Recognition of a CdiI immunity protein domain by a helical minibinder

A surface that mixes carboxylates, nonpolar side chains and exposed backbone asks several things of a partner at once. Charges need countercharges, hydrophobic groups need a close fit, and any polar group that loses its water needs a new hydrogen bond. The site studied here, on a CdiI immunity protein domain-containing protein from Rubritalea, posed this problem to a 92-residue minibinder. Every structure and binding effect described here was computed, not measured.

The target sequence, which may be one domain of the protein, was: MDFIAAWFPDADLMGFETDEVVVKRYREVTPAEEVQKSLDELDDMLSKDTLPLELIDDRAWRTFDHQEEAREWLTTIRNALASPV

The starting binder was: SRRLIRRIKLAIMEDLLRQWAGYDAQLAVLRAERNPIRRRIKALAKEGAGKHKKEIKKLEKQADKITAKIAKILKKLKPVLDRYGDISKSLQ

Predicted structure:
Amino acid sequence: MDFIAAWFPDADLMGFETDEVVVKRYREVTPAEEVQKSLDELDDMLSKDTLPLELIDDRAWRTFDHQEEAREWLTTIRNALASPV
Amino acid sequence: SRRLIRRIKLAIMEDLLRQWAGYDAQLAVLRAERNPIRRRIKALAKEGAGKHKKEIKKLEKQADKITAKIAKILKKLKPVLDRYGDISKSLQ
């Protein structure tokens, strides 16, 4: 959750217009070891049947009404984080 | 020499990381203060936004003051982040 809590709230105030831009910038300035830890944490969250919607809302400022929406969003972030480019 | 330039760049990056960590700590405190206000607004809106319009507006003003403080810190953080990224690229 450290990655999500540090980088997603108020991202527009930093000029990061999309979640993809947020992930790209994080990868550019973060050591590979720390990126891998964040990736492992996302994979752990995604391995569970139930995502913590309230925690995601509080930490990432992303509100989801349904589990599927949150799972799609986290999968998108996780895949962007794992991308070779 | 190239070795000296590399050592200087790494030293600058270390200082930028300390500044970044300091700003991150300040942001975490402000976000922890703002989050309960945001949760309260959401709860009141779910119960009845029109019914609670006056309290929601009061809480939004409180949250906006904290967001203004966050924006000031992010204004300082952005050049630190940008410089760190630029120096990091130059070492690749």

The binder's first helix presented R31, R34, R38, R39 and K42 to the target's acidic D10, D57 and D58, while its W20 lay against target W7 and V29. The second helix laid L74, K78, L81 and Y84 over a nonpolar strip formed by target W7, L13, M14 and V29. Each mutant carried one change and was compared with the parent, the best design up to that point.

The change of I to M at position 70, in the second helix, was predicted to destabilize the complex greatly. The isoleucine had rested against target D10, and the mutant could not be placed reliably on the target. A longer, more flexible side chain may have fitted poorly beside an aspartate already paired with binder R31 and R34.

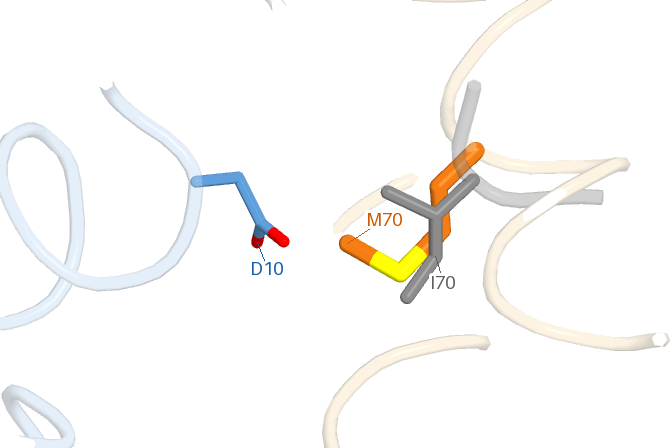
I to M at position 70 is shown near target D10, with the old side chain gray, the new one orange and the target blue. Throughout, dashed lines are the polar contacts of just the one model drawn; a bond that most other predictions lack is treated as absent in the text.

Changing R to V at position 31, in the first helix, also brought a large predicted destabilization. The arginine had formed a salt bridge with target D10, lain against P9 and hydrogen-bonded to that proline's backbone. The mutant had no dependable bound structure, but valine lacks the charge, reach and side-chain donors for that role, which probably explained the loss.

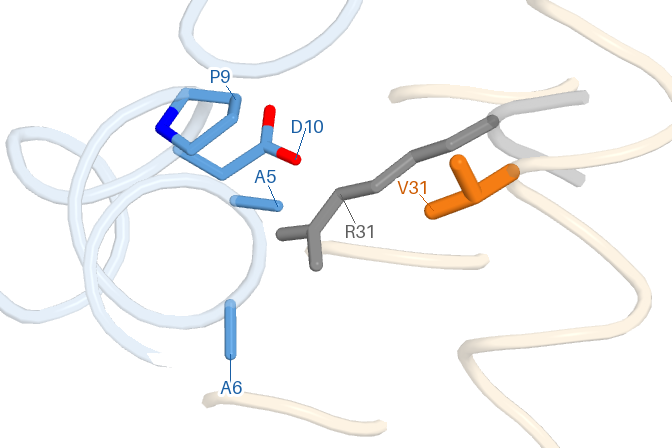
R to V at position 31 is shown with target A5, A6, P9 and D10.

The mutant with S to R at position 88, near the end of the second helix, was predicted to stabilize the complex. Serine had made no lasting contact, whereas arginine hydrogen-bonded to the backbone of target E28 and lay against V29. Its length apparently extended the interface at no cost to existing contacts. This mutant became the parent.

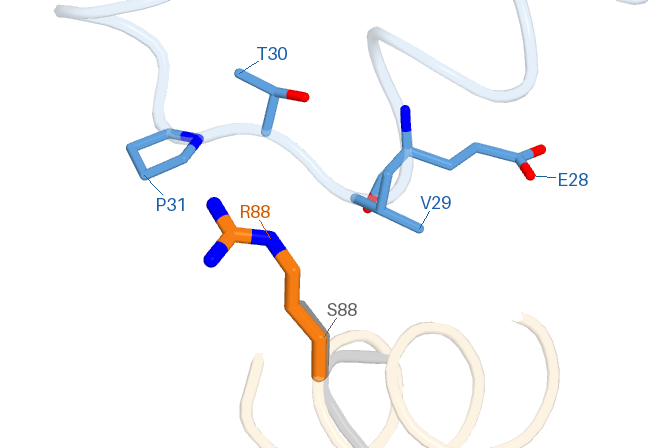
S to R at position 88 is shown with target E28, V29, T30 and P31.

Predicted stability was essentially unchanged by R to K at position 39, in the first helix. Lysine kept the salt bridge to target D58, settled against that residue and added a bridge to E54. Exposed ion pairs compete with water and often yield little, which may be why the extra one brought no gain. The parent kept R39.

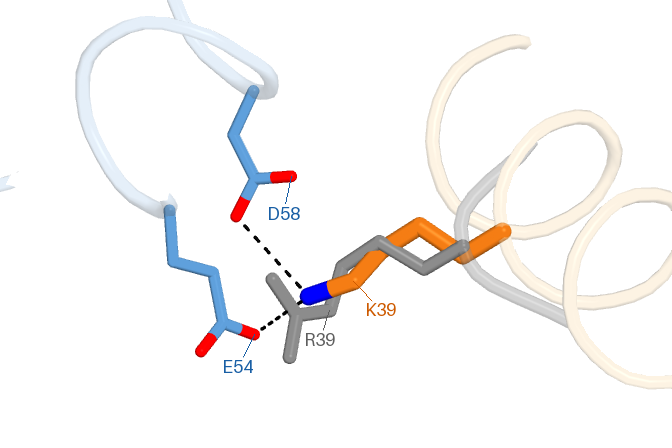
R to K at position 39 is shown with target E54 and D58.

In the second helix, K to Q at position 78 was predicted to destabilize the complex. Lysine had rested on target M14, and glutamine preserved that contact while adding a hydrogen bond to the M14 backbone. The contacts therefore did not explain the result. One possibility was that losing a positive charge, opposite an acidic target, cost more than the new bond returned.

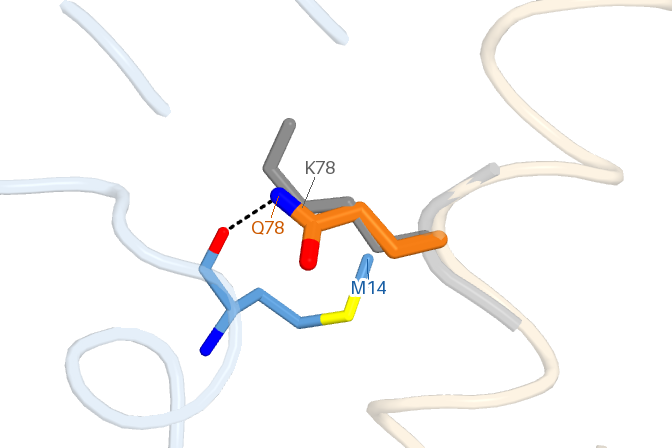
K to Q at position 78 is shown with target M14.

A change of K to G at position 78 likewise destabilized the modelled complex. Glycine only grazed target M14, and binder L81 lost its contact with target V29. Like glutamine, glycine removed the charge, but it also gave up the aliphatic stem and probably loosened the helix. Lysine was retained.

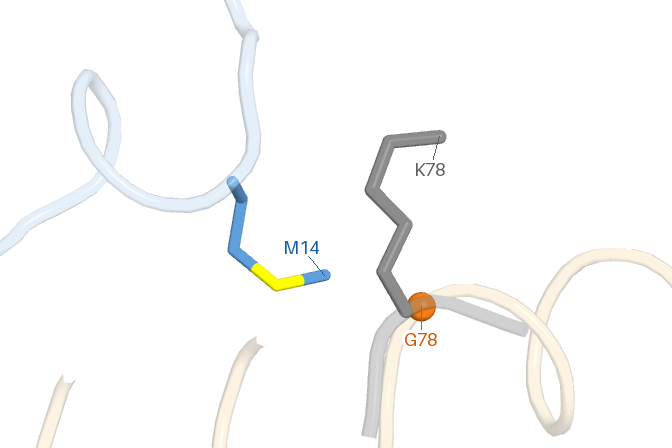
K to G at position 78 is shown with target M14.

With A to N at position 71, in the second helix, the complex was predicted to be about as stable as before. Alanine had just brushed target L13, and asparagine made fuller contact with it. A polar amide presumably gained little from lying against a leucine, and the change was not carried forward.

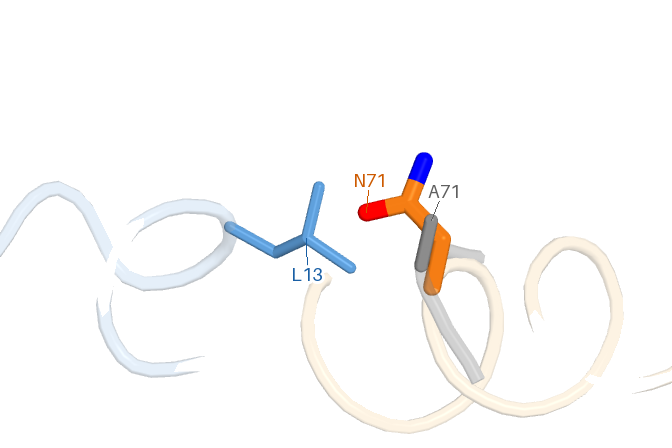
A to N at position 71 is shown with target L13.

The charge reversal R to E at position 83 had no appreciable predicted effect. Neither side chain engaged the target steadily from this part of the second helix, although the neighbouring binder residues D82 and Y84 both did. Adjacent residues in a helix point in quite different directions, so this one probably faced solvent. The parent stayed as it was.

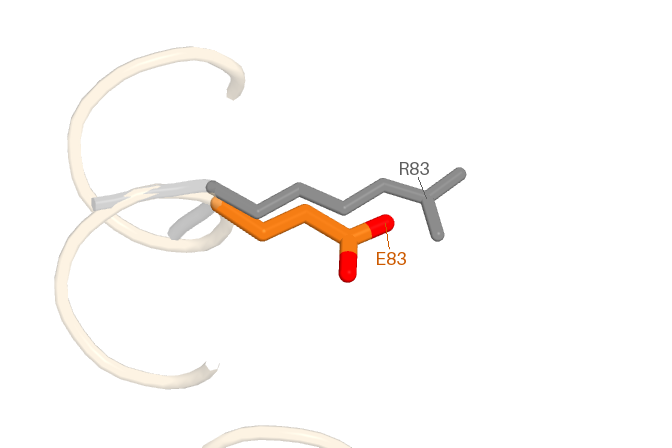
R to E at position 83 is shown, with no target residue near enough to draw.

The opposite reversal, E to K at position 47 in the first helix, was predicted neither to stabilize nor to destabilize the complex, and was not kept. Neither residue made a lasting target contact. Taken with position 83, this suggested that modest shifts in net charge mattered little when they occurred away from the interface.

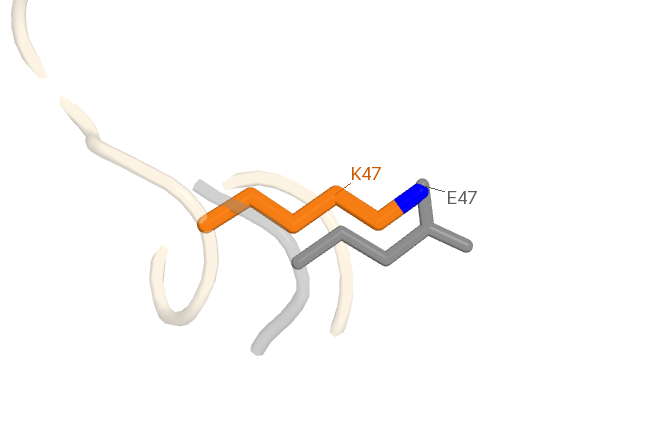
E to K at position 47 is shown, with no target residue near enough to draw.

Changing L to A at position 77, in the second helix, was predicted to destabilize the complex. The leucine's glancing contact with target M14 vanished, and the interface shifted elsewhere. Binder L17 met target V29, binder W20 met M14, and binder R31 gained a hydrogen bond to the A6 backbone, while R31 and R88 ceased to lie against target P9 and V29, respectively. The leucine may thus have braced the residues around it, despite its slight direct role.

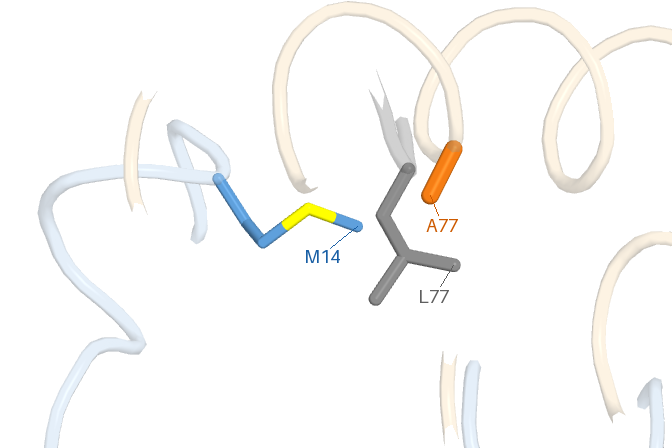
L to A at position 77 is shown with target M14.

For R to I at position 31, the prediction was a severe destabilization. Isoleucine replaced none of the arginine's interactions with target P9 and D10. Binder N35 also lost its hydrogen bond to target W61 and binder I70 came away from D10, although binder A71 closed on target L13. As with valine, a branched hydrocarbon seemed unable to stand in for a long, charged hydrogen-bond donor.

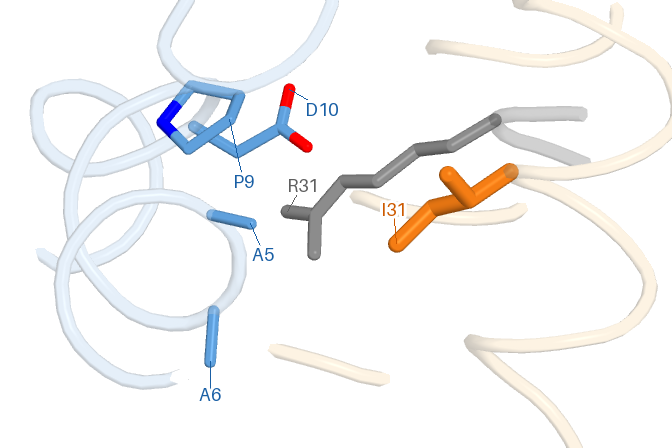
R to I at position 31 is shown with target A5, A6, P9 and D10.

The mutant with I to H at position 70 was predicted to form a far less stable complex. No trustworthy bound arrangement emerged, so what became of the contact with target D10 was unknown. Histidine and methionine differ widely in polarity, and their similar outcomes pointed more towards a constraint on shape.

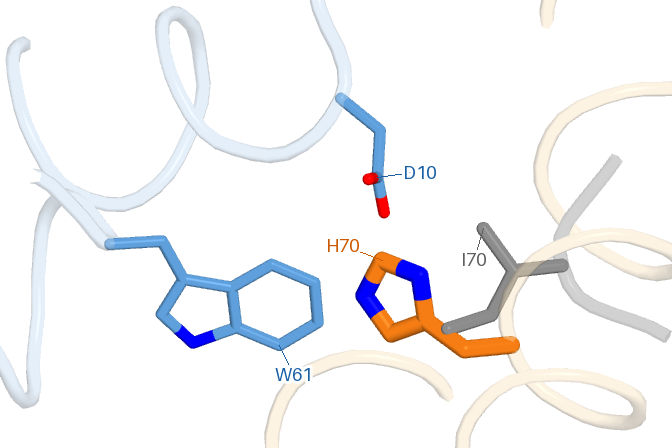
I to H at position 70 is shown with target D10 and W61.

At the nonpolar face of the second helix, L to Y at position 74 was predicted to destabilize the complex strongly. Tyrosine kept the leucine's contacts with target L13 and M14 and reached D10 as well, while binder L81 gained contact with M14. More contact evidently did not mean a better fit. The bulky ring may have crowded D10 or shielded its carboxylate from water.

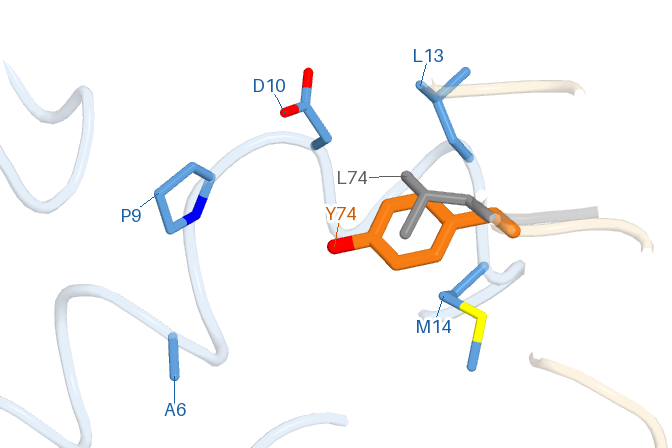
L to Y at position 74 is shown with target A6, P9, D10, L13 and M14.

Changing R to A at position 39 left the predicted stability about level. The salt bridge to target D58 disappeared, and alanine made no contact in its place. Since the added bridge of the lysine mutant had been equally neutral, ion pairing here appeared to contribute little. The parent again kept arginine.

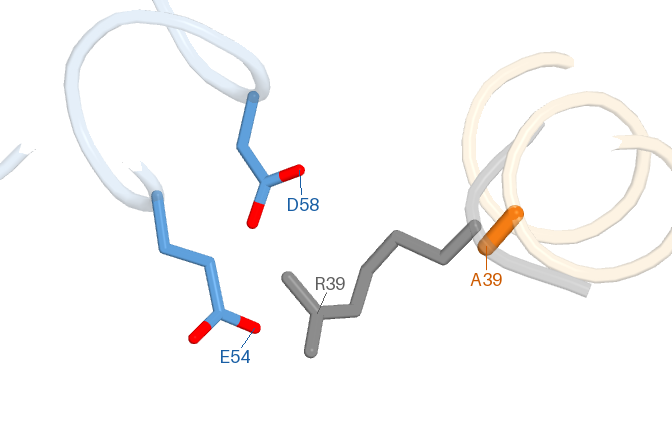
R to A at position 39 is shown with target E54 and D58.

In the first helix, W to R at position 20 was predicted to stabilize the complex. Tryptophan had lain against target W7 and V29, whereas arginine hydrogen-bonded to the V29 backbone and to T30. Binder L17 and Y84 both came against target P31. Binder R31 left target P9 and bonded to the A6 backbone instead, and binder I70 eased away from D10.

Backbone carbonyls at the end of a helix often lack partners, and a flexible donor may have suited this turn of the target better than a rigid ring. The gain could also have come from the wider resettling. This mutant, carrying R20 and R88, became the parent.

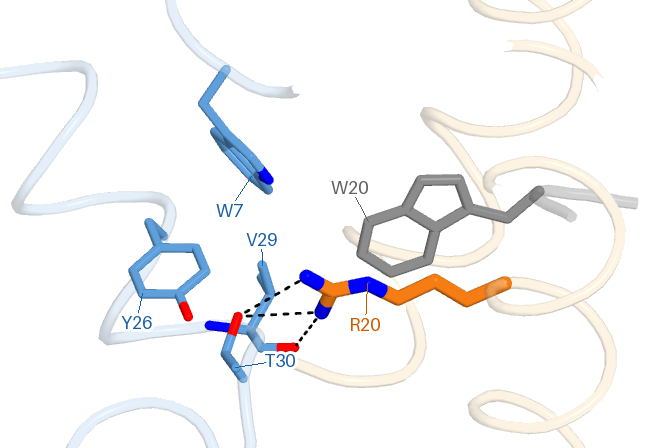
W to R at position 20 is shown with target W7, Y26, V29 and T30.

Little predicted difference followed from I to L at position 70, and isoleucine stayed. In this parent it only skimmed target D10 and L13, and leucine skimmed D10 alone. Leucine's similar size and character may have let it fit where methionine and histidine had not. Those mutants came from earlier parents with closer contact here, however, so the position itself might have become more forgiving.

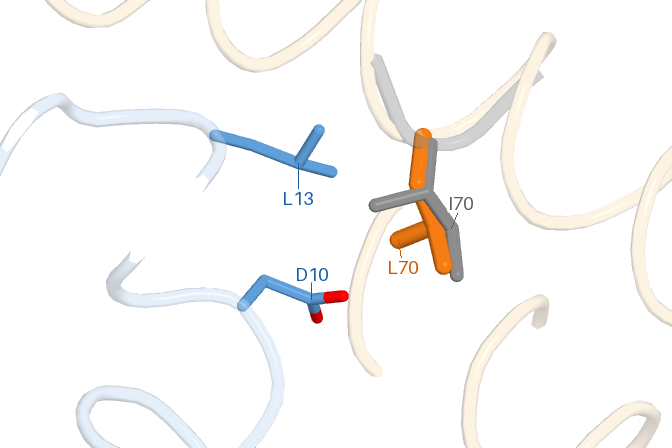
I to L at position 70 is shown with target D10 and L13.

The change of D to E at position 82, in the second helix, was predicted to be neutral. Aspartate had formed a salt bridge with target R25, which the longer glutamate scarcely contacted. This ion pair too seemed dispensable, and the parent was unchanged.

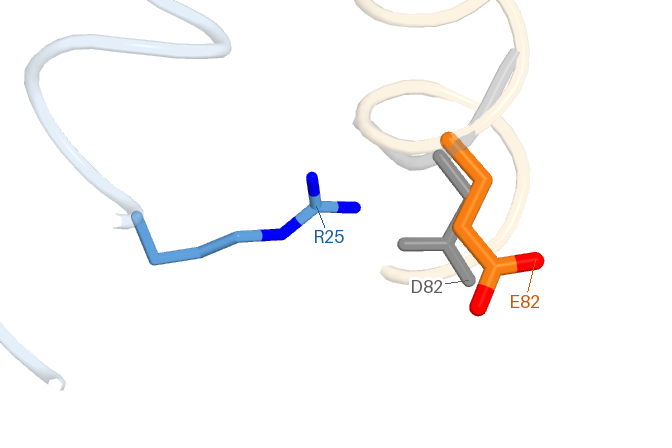
D to E at position 82 is shown with target R25.

With A to G at position 71, modelled stability held roughly steady. Both residues made only marginal contact with target L13. Since asparagine had also been tolerated, the side chain here appeared to matter little, and alanine remained.

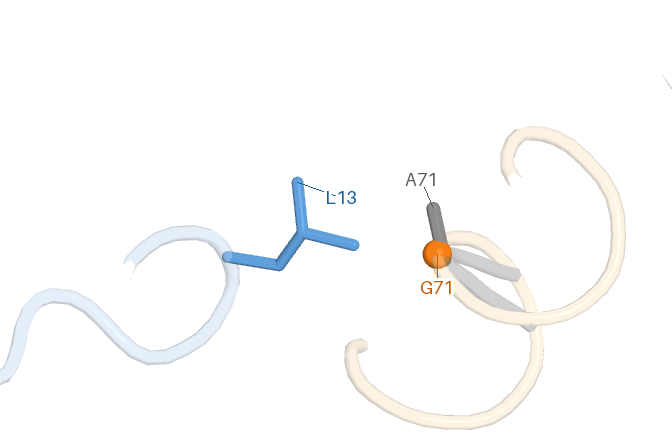
A to G at position 71 is shown with target L13.

Changing R to Q at position 39 made no clear difference to the predicted stability and was not adopted. The arginine's salt bridge and close contact with target D58 gave way to a hydrogen bond with D57. Charged, polar and small side chains had now served about equally, as would be expected at a solvated rim.

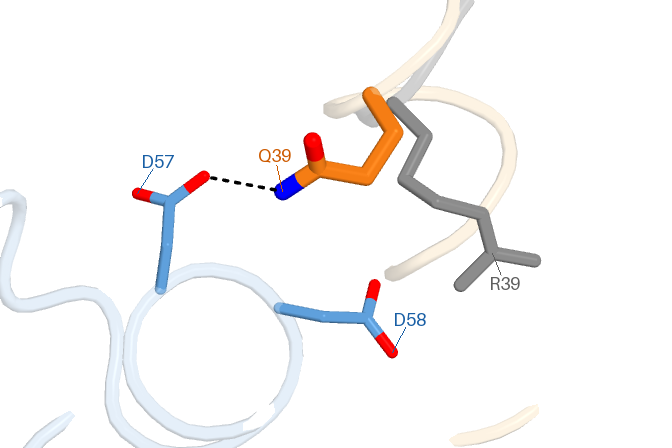
R to Q at position 39 is shown with target D57 and D58.

The best design overall combined S to R at position 88 with W to R at position 20, and its complex was predicted to be far more stable than the starting one. In its confidently modelled interface, binder R88 hydrogen-bonded to the backbone of target R27, E28 and T30, on the same segment that binder R20 engaged.

Its sequence was: SRRLIRRIKLAIMEDLLRQRAGYDAQLAVLRAERNPIRRRIKALAKEGAGKHKKEIKKLEKQADKITAKIAKILKKLKPVLDRYGDIRKSLQ

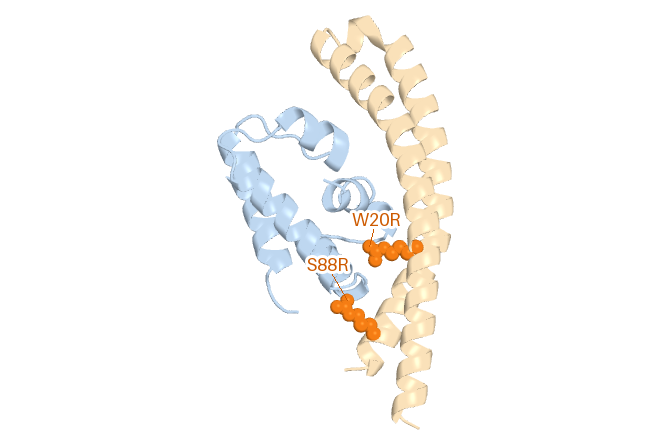
The whole final complex is shown with the target pale blue, the binder pale orange and the changed side chains at positions 20 and 88 as orange spheres.

The predictions favored a binder with long hydrogen-bond donors facing the target's backbone: arginines at positions 20 and 88 for the segment from target R27 to T30, and an arginine at position 31 that also paired with target D10. Near target L13 and M14 they favored leucine at positions 74 and 77 and lysine at 78, with isoleucine or leucine at 70. Binder R34, N35, R38 and K42 engaged the region of target D10, D57, D58 and W61, and binder L17, L81 and Y84 covered W7, V29 and P31, although none of these was varied. Positions 39, 47, 71, 82 and 83 tolerated the changes tried. The choices to avoid, by these predictions, were a branched hydrocarbon at 31, methionine or histidine at 70, a ring as bulky as tyrosine at 74, truncation at 77, and a shorter, uncharged residue at 78.